Shaping a minibinder for the mRNA interferase endoA

A protein surface that mixes hydrocarbon side chains, charged groups and exposed backbone poses a chemical problem. Covering its nonpolar parts releases water and is generally favorable, but covering a polar group is costly unless the binder replaces the hydrogen bonds that water provided. The mRNA interferase endoA from Clostridia presents such a site, built mostly from strands and loops, and the binder facing it is a helical protein of 90 residues.

Target sequence: MSTGIQSGDVVLISLPPHEPKGHEQEGLRPAIIIAIPNGHVRYPVAIVVPVTSQTGNWTNQNPKLYIQIPQGTRGLPKLSVALIDQVRAIDVMRVTIFTIYS

Starting binder: MSAAELNRRLARHLAEKIANGELSDEEVEIAVEFVEGQIRYTKRLLAEAMKTSPVMAERYYNRLMLLLEIHKMFKKAVKEMRKAKGIPPQ

The two are predicted to dock like this:
């Protein structure tokens, strides 16, 4: 019945390259599921926030956009940063590994 | 098709990409470490649920078994990738 994905899950997603290129995250990436549509939907799209373990001084310079996630939280193996400024909608087909609920 | 079967198919597809060398070393590390992290986290959830909720304990146990299966797929794929590149197993 459901895909097994819920809000708050950390999943692996495969992000397409962008054209034209910019600073958007690409490739295989952990991400946090923010929203999954309920009920009957036109297209199976989820809202996600990519996560990176590549930190730096920038991590602390805007805490509303760059949320630090301690190692081990939701199974993340490294200290990570959620990139709120890269929130995006993705087709759920781009989720390559997710957890099962129900 | 169940969510478990979908996860298994997606994991098998990713494992094939690993084995065929279609992912960078960084991407392979991300995939393996992600599954290992999910295993550790699910074990913690299972241990807590066994104290409070048999229904949730069963769900976390089933999730753990699937994650262990996926981890085995990924480890096998890494070995195949290394063999194809001439890298000794670790």
């Amino acid at each position: 019945m459901s895909t097994g994905i819920q809000s708050g899950d950390v999943v692996l997603i495969s992000l397409p390259p962008h054209e034209p290129k910019g600073h958007e995250q690409e490739g295989l990436r952990p991400a946090i599921i923010i929203a999954i549509p309920n009920g009957h939907v036109r297209y199976p799209v989820a809202i996600v926030v990519p996560v990176t373990s590549q930190t730096g001084n920038w991590t602390n310079q805007n805490p509303k956009l760059y949320i630090q996630i301690p190692q081990g939280t939701r199974g993340l193996p490294k200290l990570s940063v959620a990139l709120i400024d890269q929130v995006r909608a993705i087709d759920v087909m781009r989720v390559t590994i997710f957890t099962i609920y129900s | 098709m169940s969510a478990a079967e979908l996860n298994r198919r997606l994991a098998r597809h990713l494992a094939e990409k690993i084995a065929n060398g279609e992912l960078s070393d960084e991407e392979v590390e991300i995939a393996v470490e992600f599954v290992e992290g999910q295993i550790r986290y699910t074990k913690r959830l299972l241990a807590e649920a066994m104290k409070t909720s048999p229904v949730m304990a069963e769900r976390y146990y089933n999730r753990l078994m699937l994650l262990l299966e996926i981890h085995k797929m990924f480890k096998k794929a890494v070995k195949e990738m290394r063999k194809a590149k001439g890298i000794p197993p670790q």

All the structures and binding effects described here come from computation, and none has been measured. Each mutant is compared with its parent, the best design up to that point.

Problem: Before I order the mutant with alanine 31 to methionine and phenylalanine 34 to histidine, does this pair hurt binding?

Solution: Yes, predicted binding suffers greatly. In the parent, Phe34 on the binder's second helix rests against the target's Val10, Val11, Leu12 and Ile97, while binder Ala31 only grazes target Leu12 and Leu28. The mutant cannot be placed reliably on the target. Histidine may be too polar for that patch, or methionine too long for its space, but the effects cannot be separated. The parent stays.

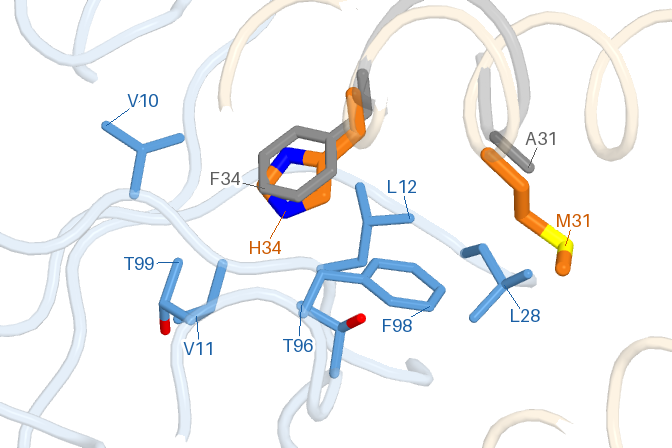
Phenylalanine 34 to histidine and alanine 31 to methionine, with old side chains in gray, new ones in orange, and target residues including Val10, Val11, Leu12 and Leu28 in blue. Here and below, any dashes link polar atoms that lie close in one sampled model; the text follows the consensus of the predictions, so the two can differ.

Problem: Does glutamine 38 to histidine, together with leucine 66 to phenylalanine, improve binding, or is it a liability?

Solution: It is a predicted liability, and the pair is dropped. The parent's Gln38 hydrogen bonds to the backbone of target Arg74, and its Leu66, on the third helix, lies against target Ile100. The mutant has no dependable bound arrangement. Either rigid ring could fit less well than the flexible side chain it replaces.

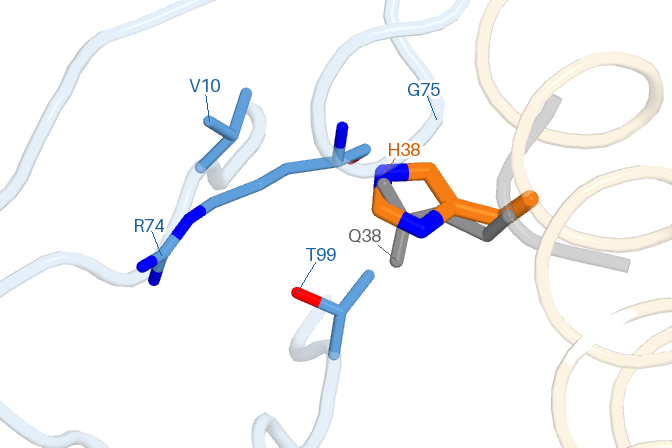
Glutamine 38 to histidine, with target Val10, Arg74, Gly75 and Thr99.

Problem: In your view, does proline 89 to serine make the binder stick better?

Solution: No, predicted binding stays roughly where it was. Position 89 is in the binder's tail, where neither residue keeps a lasting contact with the target. Binder Arg63 gains a hydrogen bond to the backbone of target Ile100, without evident benefit. Proline stays.

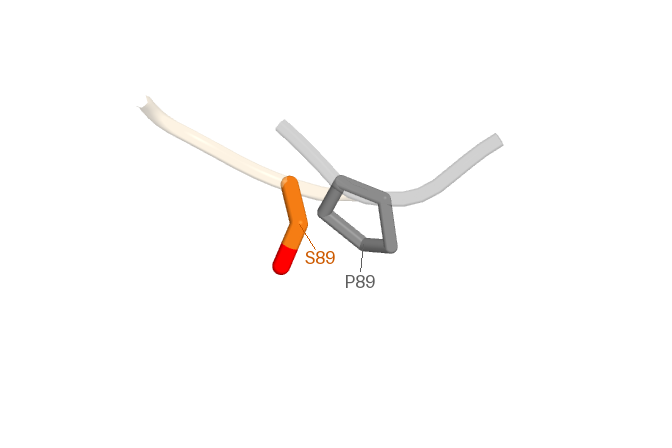
Proline 89 to serine, with no target residue near enough to be drawn.

Problem: Is the mutant with glutamate 29 to tyrosine and glycine 37 to tyrosine a poorer binder than the parent?

Solution: Yes, it is predicted to be far poorer. On the parent's second helix, Glu29 forms a salt bridge with target Lys78, and Gly37 just brushes target Gly75. With both tyrosines present, the binder's position becomes uncertain. Losing the charge pair and crowding the target loop are both plausible causes. Neither mutation is kept.

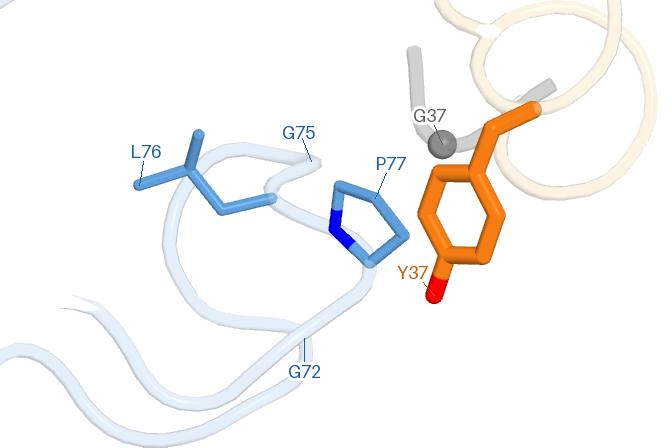
Glycine 37 to tyrosine, with target Gly72, Gly75, Leu76 and Pro77.

Problem: Before isoleucine 30 to tryptophan goes on the order sheet, does it hurt binding?

Solution: No, it is predicted to help. Ile30, on the binder's second helix, contacts target Pro30. Tryptophan keeps that contact and extends to the target's Arg29, Ser53, Pro77 and Lys78. Its broad indole probably suits this spot because proline rings and the hydrocarbon stems of arginine and lysine make good partners for an aromatic face. The Trp30 mutant becomes the parent.

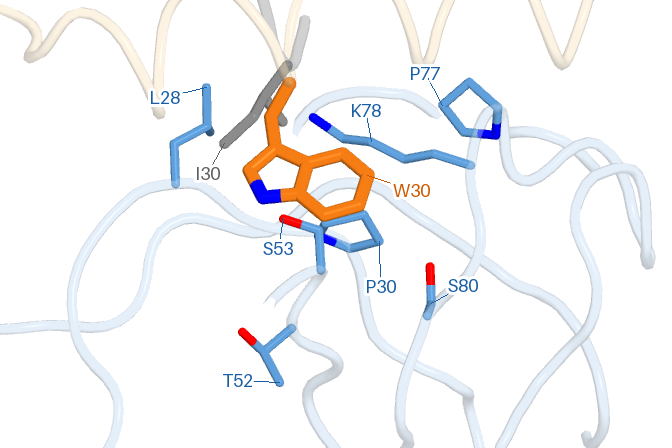
Isoleucine 30 to tryptophan, with target residues including Pro30, Ser53, Pro77 and Lys78.

Problem: Is phenylalanine 34 to glutamine an improvement or a liability?

Solution: It is a severe liability in the prediction. Binder Phe34 now covers the target's Val10, Val11, Leu12, Pro30 and Ile97, and with glutamine no trustworthy complex emerges. Those nonpolar side chains offer an amide no hydrogen bonds, so the mutation likely trades good packing for a burial penalty. Phenylalanine stays.

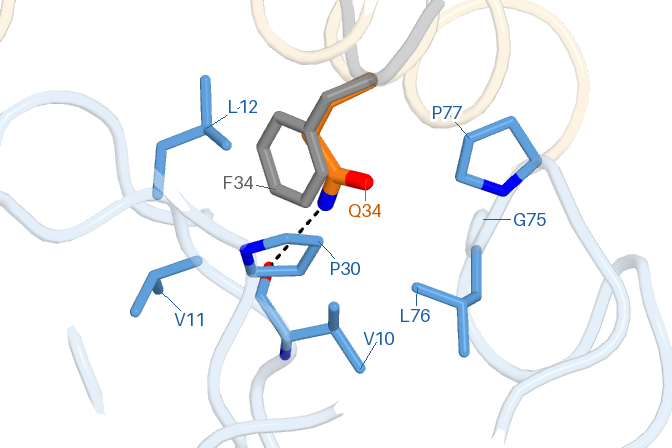
Phenylalanine 34 to glutamine, with target residues including Val10, Val11, Leu12 and Pro30.

Problem: Would you expect tyrosine 41 to threonine, with arginine 59 to lysine, to make the binder stick better?

Solution: No, computed binding gets worse. Tyr41 on the binder's second helix lies against target Arg74 and Gly75, whereas the shorter threonine scarcely reaches Gly72 and Gly75. On the third helix, Arg59 skims target Ser102, and lysine skims both Tyr101 and Ser102. Binder Arg63 also gains contact with target Tyr101. Loss of the ring at 41 is the likelier cause, though it is not tested alone. The parent stays.

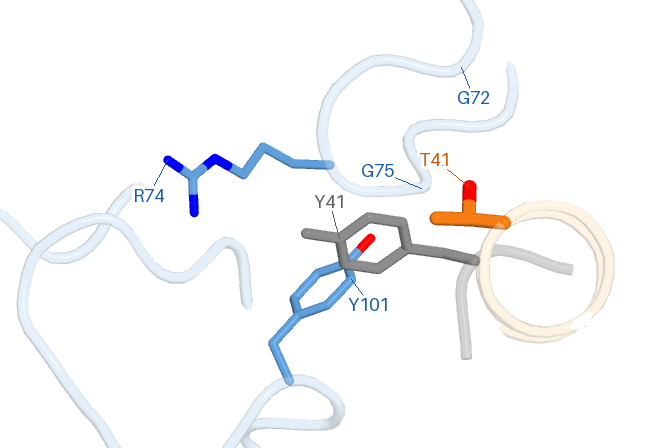
Tyrosine 41 to threonine, with target Gly72, Arg74, Gly75 and Tyr101.

Problem: Is the glutamine 38 to tryptophan mutant a poorer binder than the parent?

Solution: Yes, it is modelled as poorer, and it is set aside. Tryptophan lies against the target's Arg74, Gly75 and Ile100 but gives up glutamine's hydrogen bond to the Arg74 backbone. The extra surface apparently does not repay that loss, a reading consistent with the earlier mutant carrying histidine here.

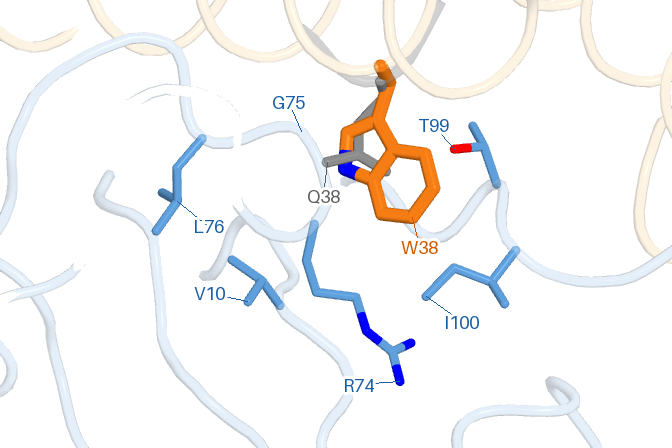
Glutamine 38 to tryptophan, with target residues including Arg74, Gly75 and Ile100.

Problem: Before I order glycine 37 to glutamine, tell me: does it hurt binding?

Solution: Yes, predicted binding suffers badly. Binder Gly37 sits just within reach of target Gly75, and the glutamine mutant finds no convincing placement. The helix probably passes too close to this loop to admit a long side chain, which would also fit the earlier result involving tyrosine. Glycine stays.

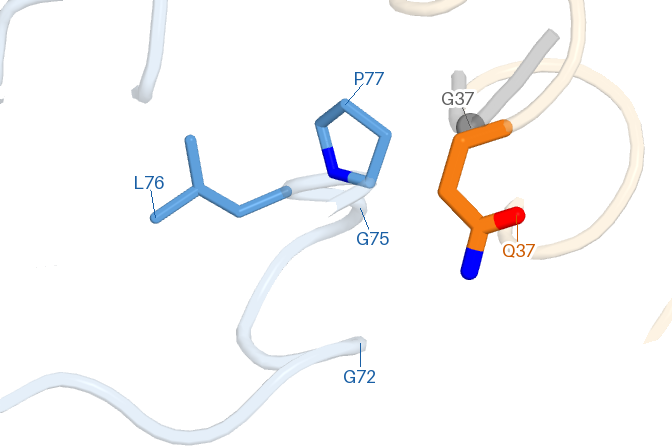
Glycine 37 to glutamine, with target Gly72, Gly75, Leu76 and Pro77.

Problem: Does alanine 3 to threonine improve binding, or is it a liability?

Solution: Neither; it is predicted to be neutral. Ala3, at the start of the binder's first helix, lightly touches target Tyr101, and threonine holds no persistent contact. Little seems to be at stake in this exchange, and it is not kept.

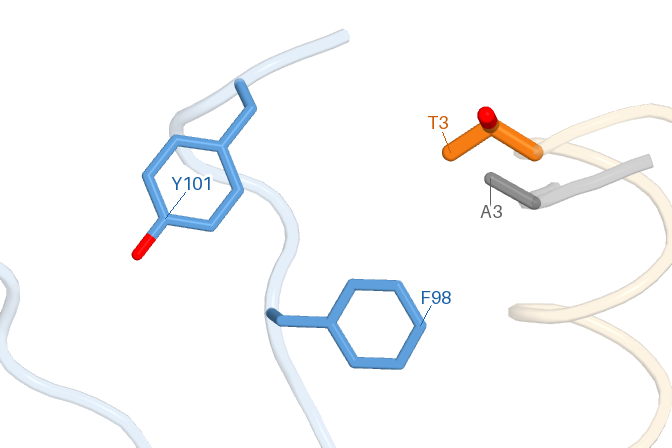
Alanine 3 to threonine, with target Phe98 and Tyr101.

Problem: In your view, do leucine 6 to lysine and glutamate 27 to leucine make the binder stick better?

Solution: No, they make predicted binding much worse. Leu6 on the parent's first helix grazes target Phe98, while Glu27 on the second rests against target Leu28 and hydrogen bonds to its backbone. How the mutant would sit is unclear. A leucine side chain cannot make that bond, and lysine brings charge near an aromatic patch, so either could contribute. Both are dropped.

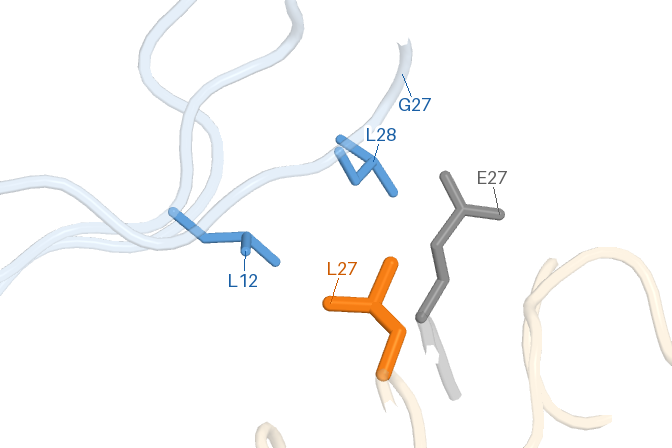
Glutamate 27 to leucine, with target Leu12, Gly27 and Leu28.

Problem: Is the tyrosine 41 to histidine mutant a poorer binder than the parent?

Solution: No, it is computed to be about equivalent. Histidine lies against target Arg74 and Gly75 just as tyrosine does. Set beside the threonine result, this suggests that a flat ring reaching the loop matters more than tyrosine's hydroxyl. With no clear gain, the parent keeps Tyr41.

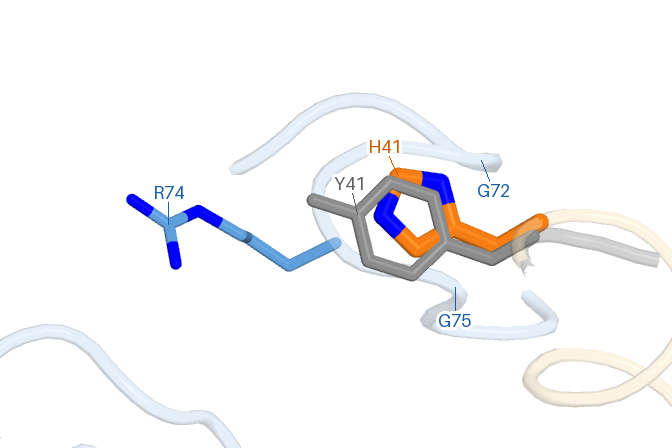
Tyrosine 41 to histidine, with target Gly72, Arg74 and Gly75.

Problem: Before glutamate 27 to histidine and phenylalanine 34 to tryptophan go on the order sheet together, do they hurt binding?

Solution: Yes, binding is expected to suffer heavily. The parent holds target Leu28 through Glu27 and the patch around target Val10 through Phe34, while the mutant yields no reliable complex. Tryptophan may be too bulky for that patch, or histidine may fail to replace the backbone hydrogen bond. Neither is carried forward.

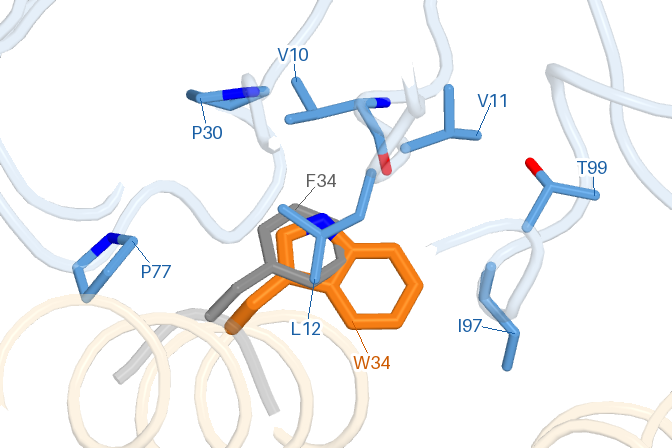
Phenylalanine 34 to tryptophan, with target residues including Val10, Val11, Leu12, Pro30 and Ile97.

Problem: Does alanine 3 to proline, paired with leucine 10 to lysine, improve binding, or is it a liability?

Solution: It improves predicted binding. Leu10 on the binder's first helix only brushes the target's Val95, Thr96 and Phe98. Lysine lies along Thr96 and hydrogen bonds to the backbone of target Val92, Met93 and Val95, whose carbonyl oxygens are natural partners for an ammonium group. Binder Pro3 exchanges alanine's faint contact with target Tyr101 for light touches on Ser2, Thr3, Phe98 and Ile100, and proline is often comfortable at the start of a helix. Lysine offers the more obvious explanation, but the gain belongs to the pair. Both join Trp30 in the new parent.

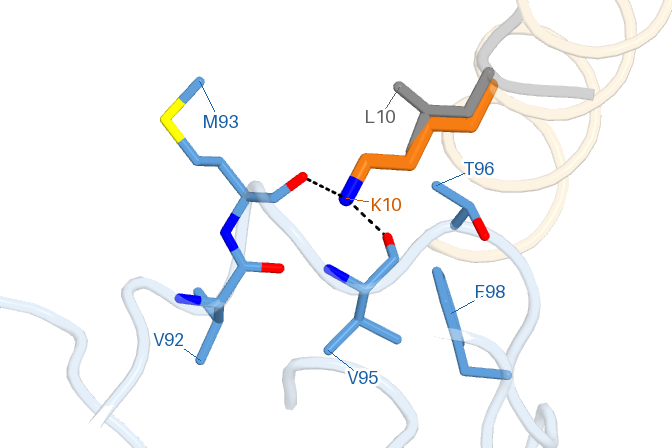
Leucine 10 to lysine, with target Val92, Met93, Val95, Thr96 and Phe98.

Problem: Would you expect arginine 40 to glutamate to make the binder stick better?

Solution: No, modelled binding stays about the same. Arg40 on the binder's second helix hardly reaches target Pro77, and glutamate makes no stable contact. The tolerated charge reversal suggests a position facing mostly solvent. The parent is unchanged.

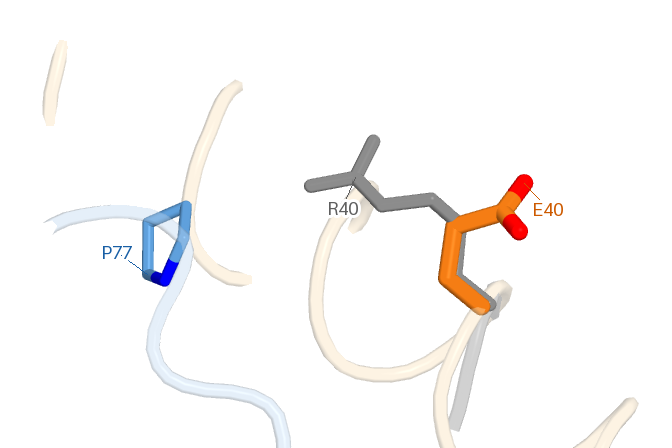
Arginine 40 to glutamate, with target Pro77.

Problem: Is the asparagine 7 to leucine mutant a poorer binder than the parent?

Solution: No, it is predicted to be a far better binder. Asn7 on the binder's first helix touches target Phe98 and hydrogen bonds to its backbone. Leucine gives up that bond and nestles among the target's Ile97, Phe98 and Ile100. Elsewhere, binder Lys10 gains packing against target Val95, and binder Ile70 loses contact with target Ile97. Burying this greasy stretch under a matching side chain seems to outweigh the hydrogen bond. Leu7 is carried into the new parent.

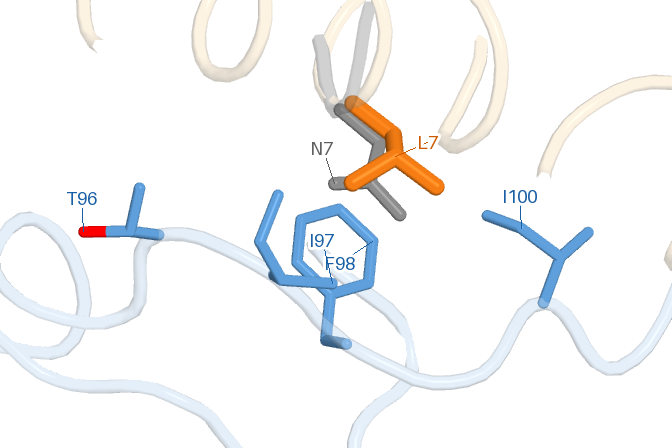
Asparagine 7 to leucine, with target Thr96, Ile97, Phe98 and Ile100.

Problem: Before I order phenylalanine 34 to methionine, does it hurt binding?

Solution: Yes, predicted binding falls sharply. Methionine still meets the target's Val10, Val11, Leu12 and Pro30, but exchanges Ile97 for Pro77. Binder Phe74 picks up target Ile97, while binder Trp30 loses target Arg29. These modest shifts do not fully explain so large a drop. The patch may need the shape and rigidity of a phenyl ring as well as its nonpolar character. Phenylalanine stays.

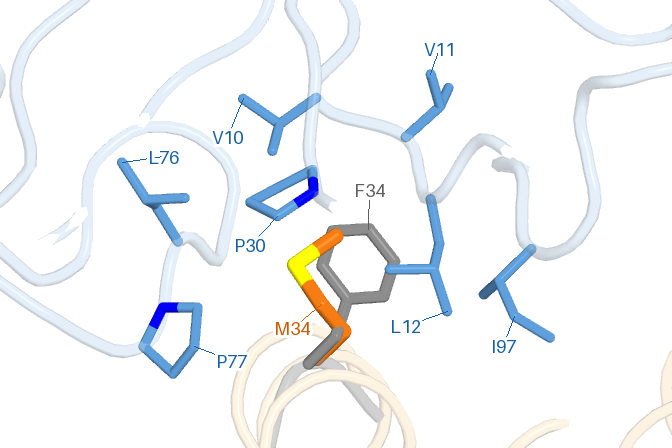
Phenylalanine 34 to methionine, with target residues including Val10, Leu12, Pro30, Pro77 and Ile97.

Problem: Does arginine 63 to glutamine improve binding, or is it a liability?

Solution: It is a predicted liability. From the binder's third helix, both residues hydrogen bond to the backbone of target Ile100, and glutamine adds contact with target Thr99. However, binder Leu7 loses its hold on Ile100. That indirect loss or the missing positive charge may be responsible, though the contacts do not settle it. Arginine stays.

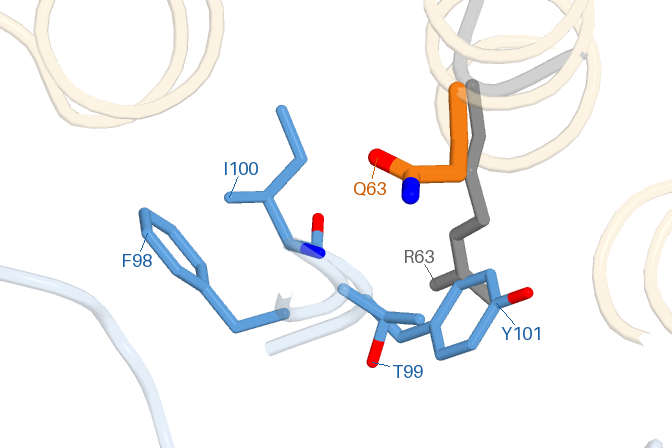
Arginine 63 to glutamine, with target Phe98, Thr99, Ile100 and Tyr101.

The best design overall carries alanine 3 to proline, asparagine 7 to leucine, leucine 10 to lysine and isoleucine 30 to tryptophan. It is predicted to bind far better than the starting binder, and its interface is modelled with confidence.

Final binder: MSPAELLRRKARHLAEKIANGELSDEEVEWAVEFVEGQIRYTKRLLAEAMKTSPVMAERYYNRLMLLLEIHKMFKKAVKEMRKAKGIPPQ

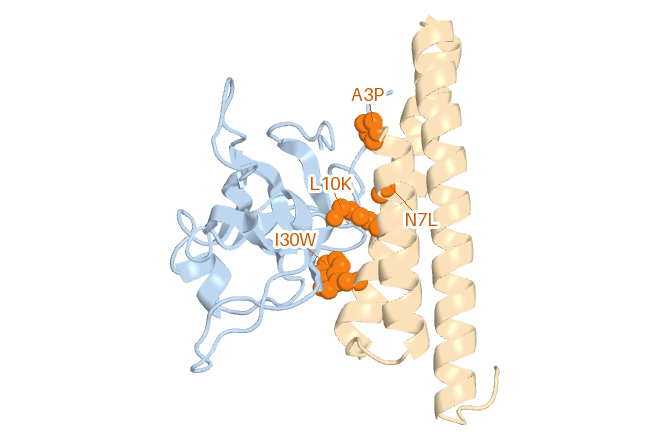
The whole final complex, with the target in pale blue, the binder in pale orange and the side chains that differ from the start as orange spheres.

For this target, the predictions favor nonpolar side chains matched closely to each patch. These are phenylalanine at binder position 34 over the target's Val10 to Leu12 strand, tryptophan at 30 reaching from target Pro30 to Pro77 and Lys78, and leucine at 7 against target Ile97, Phe98 and Ile100. A ring at 41, either tyrosine or histidine, suits the target's Arg74 and Gly75.

Around these, the predictions favor polar side chains that reach the target's backbone: binder Gln38 to target Arg74, Arg63 to Ile100, and Lys10, introduced alongside Pro3, to Met93 and Val95. Binder Glu27 at target Leu28 and the salt bridges from binder Glu29 and Glu33 to target Lys78 also persist, although none is tested alone. The changes tried at 40 and 89 make little predicted difference. The things to avoid are a polar or flexible substitute for Phe34, a long side chain in place of Gly37, bulk at 38 that costs the backbone hydrogen bond, and shortening Arg63 to a neutral amide.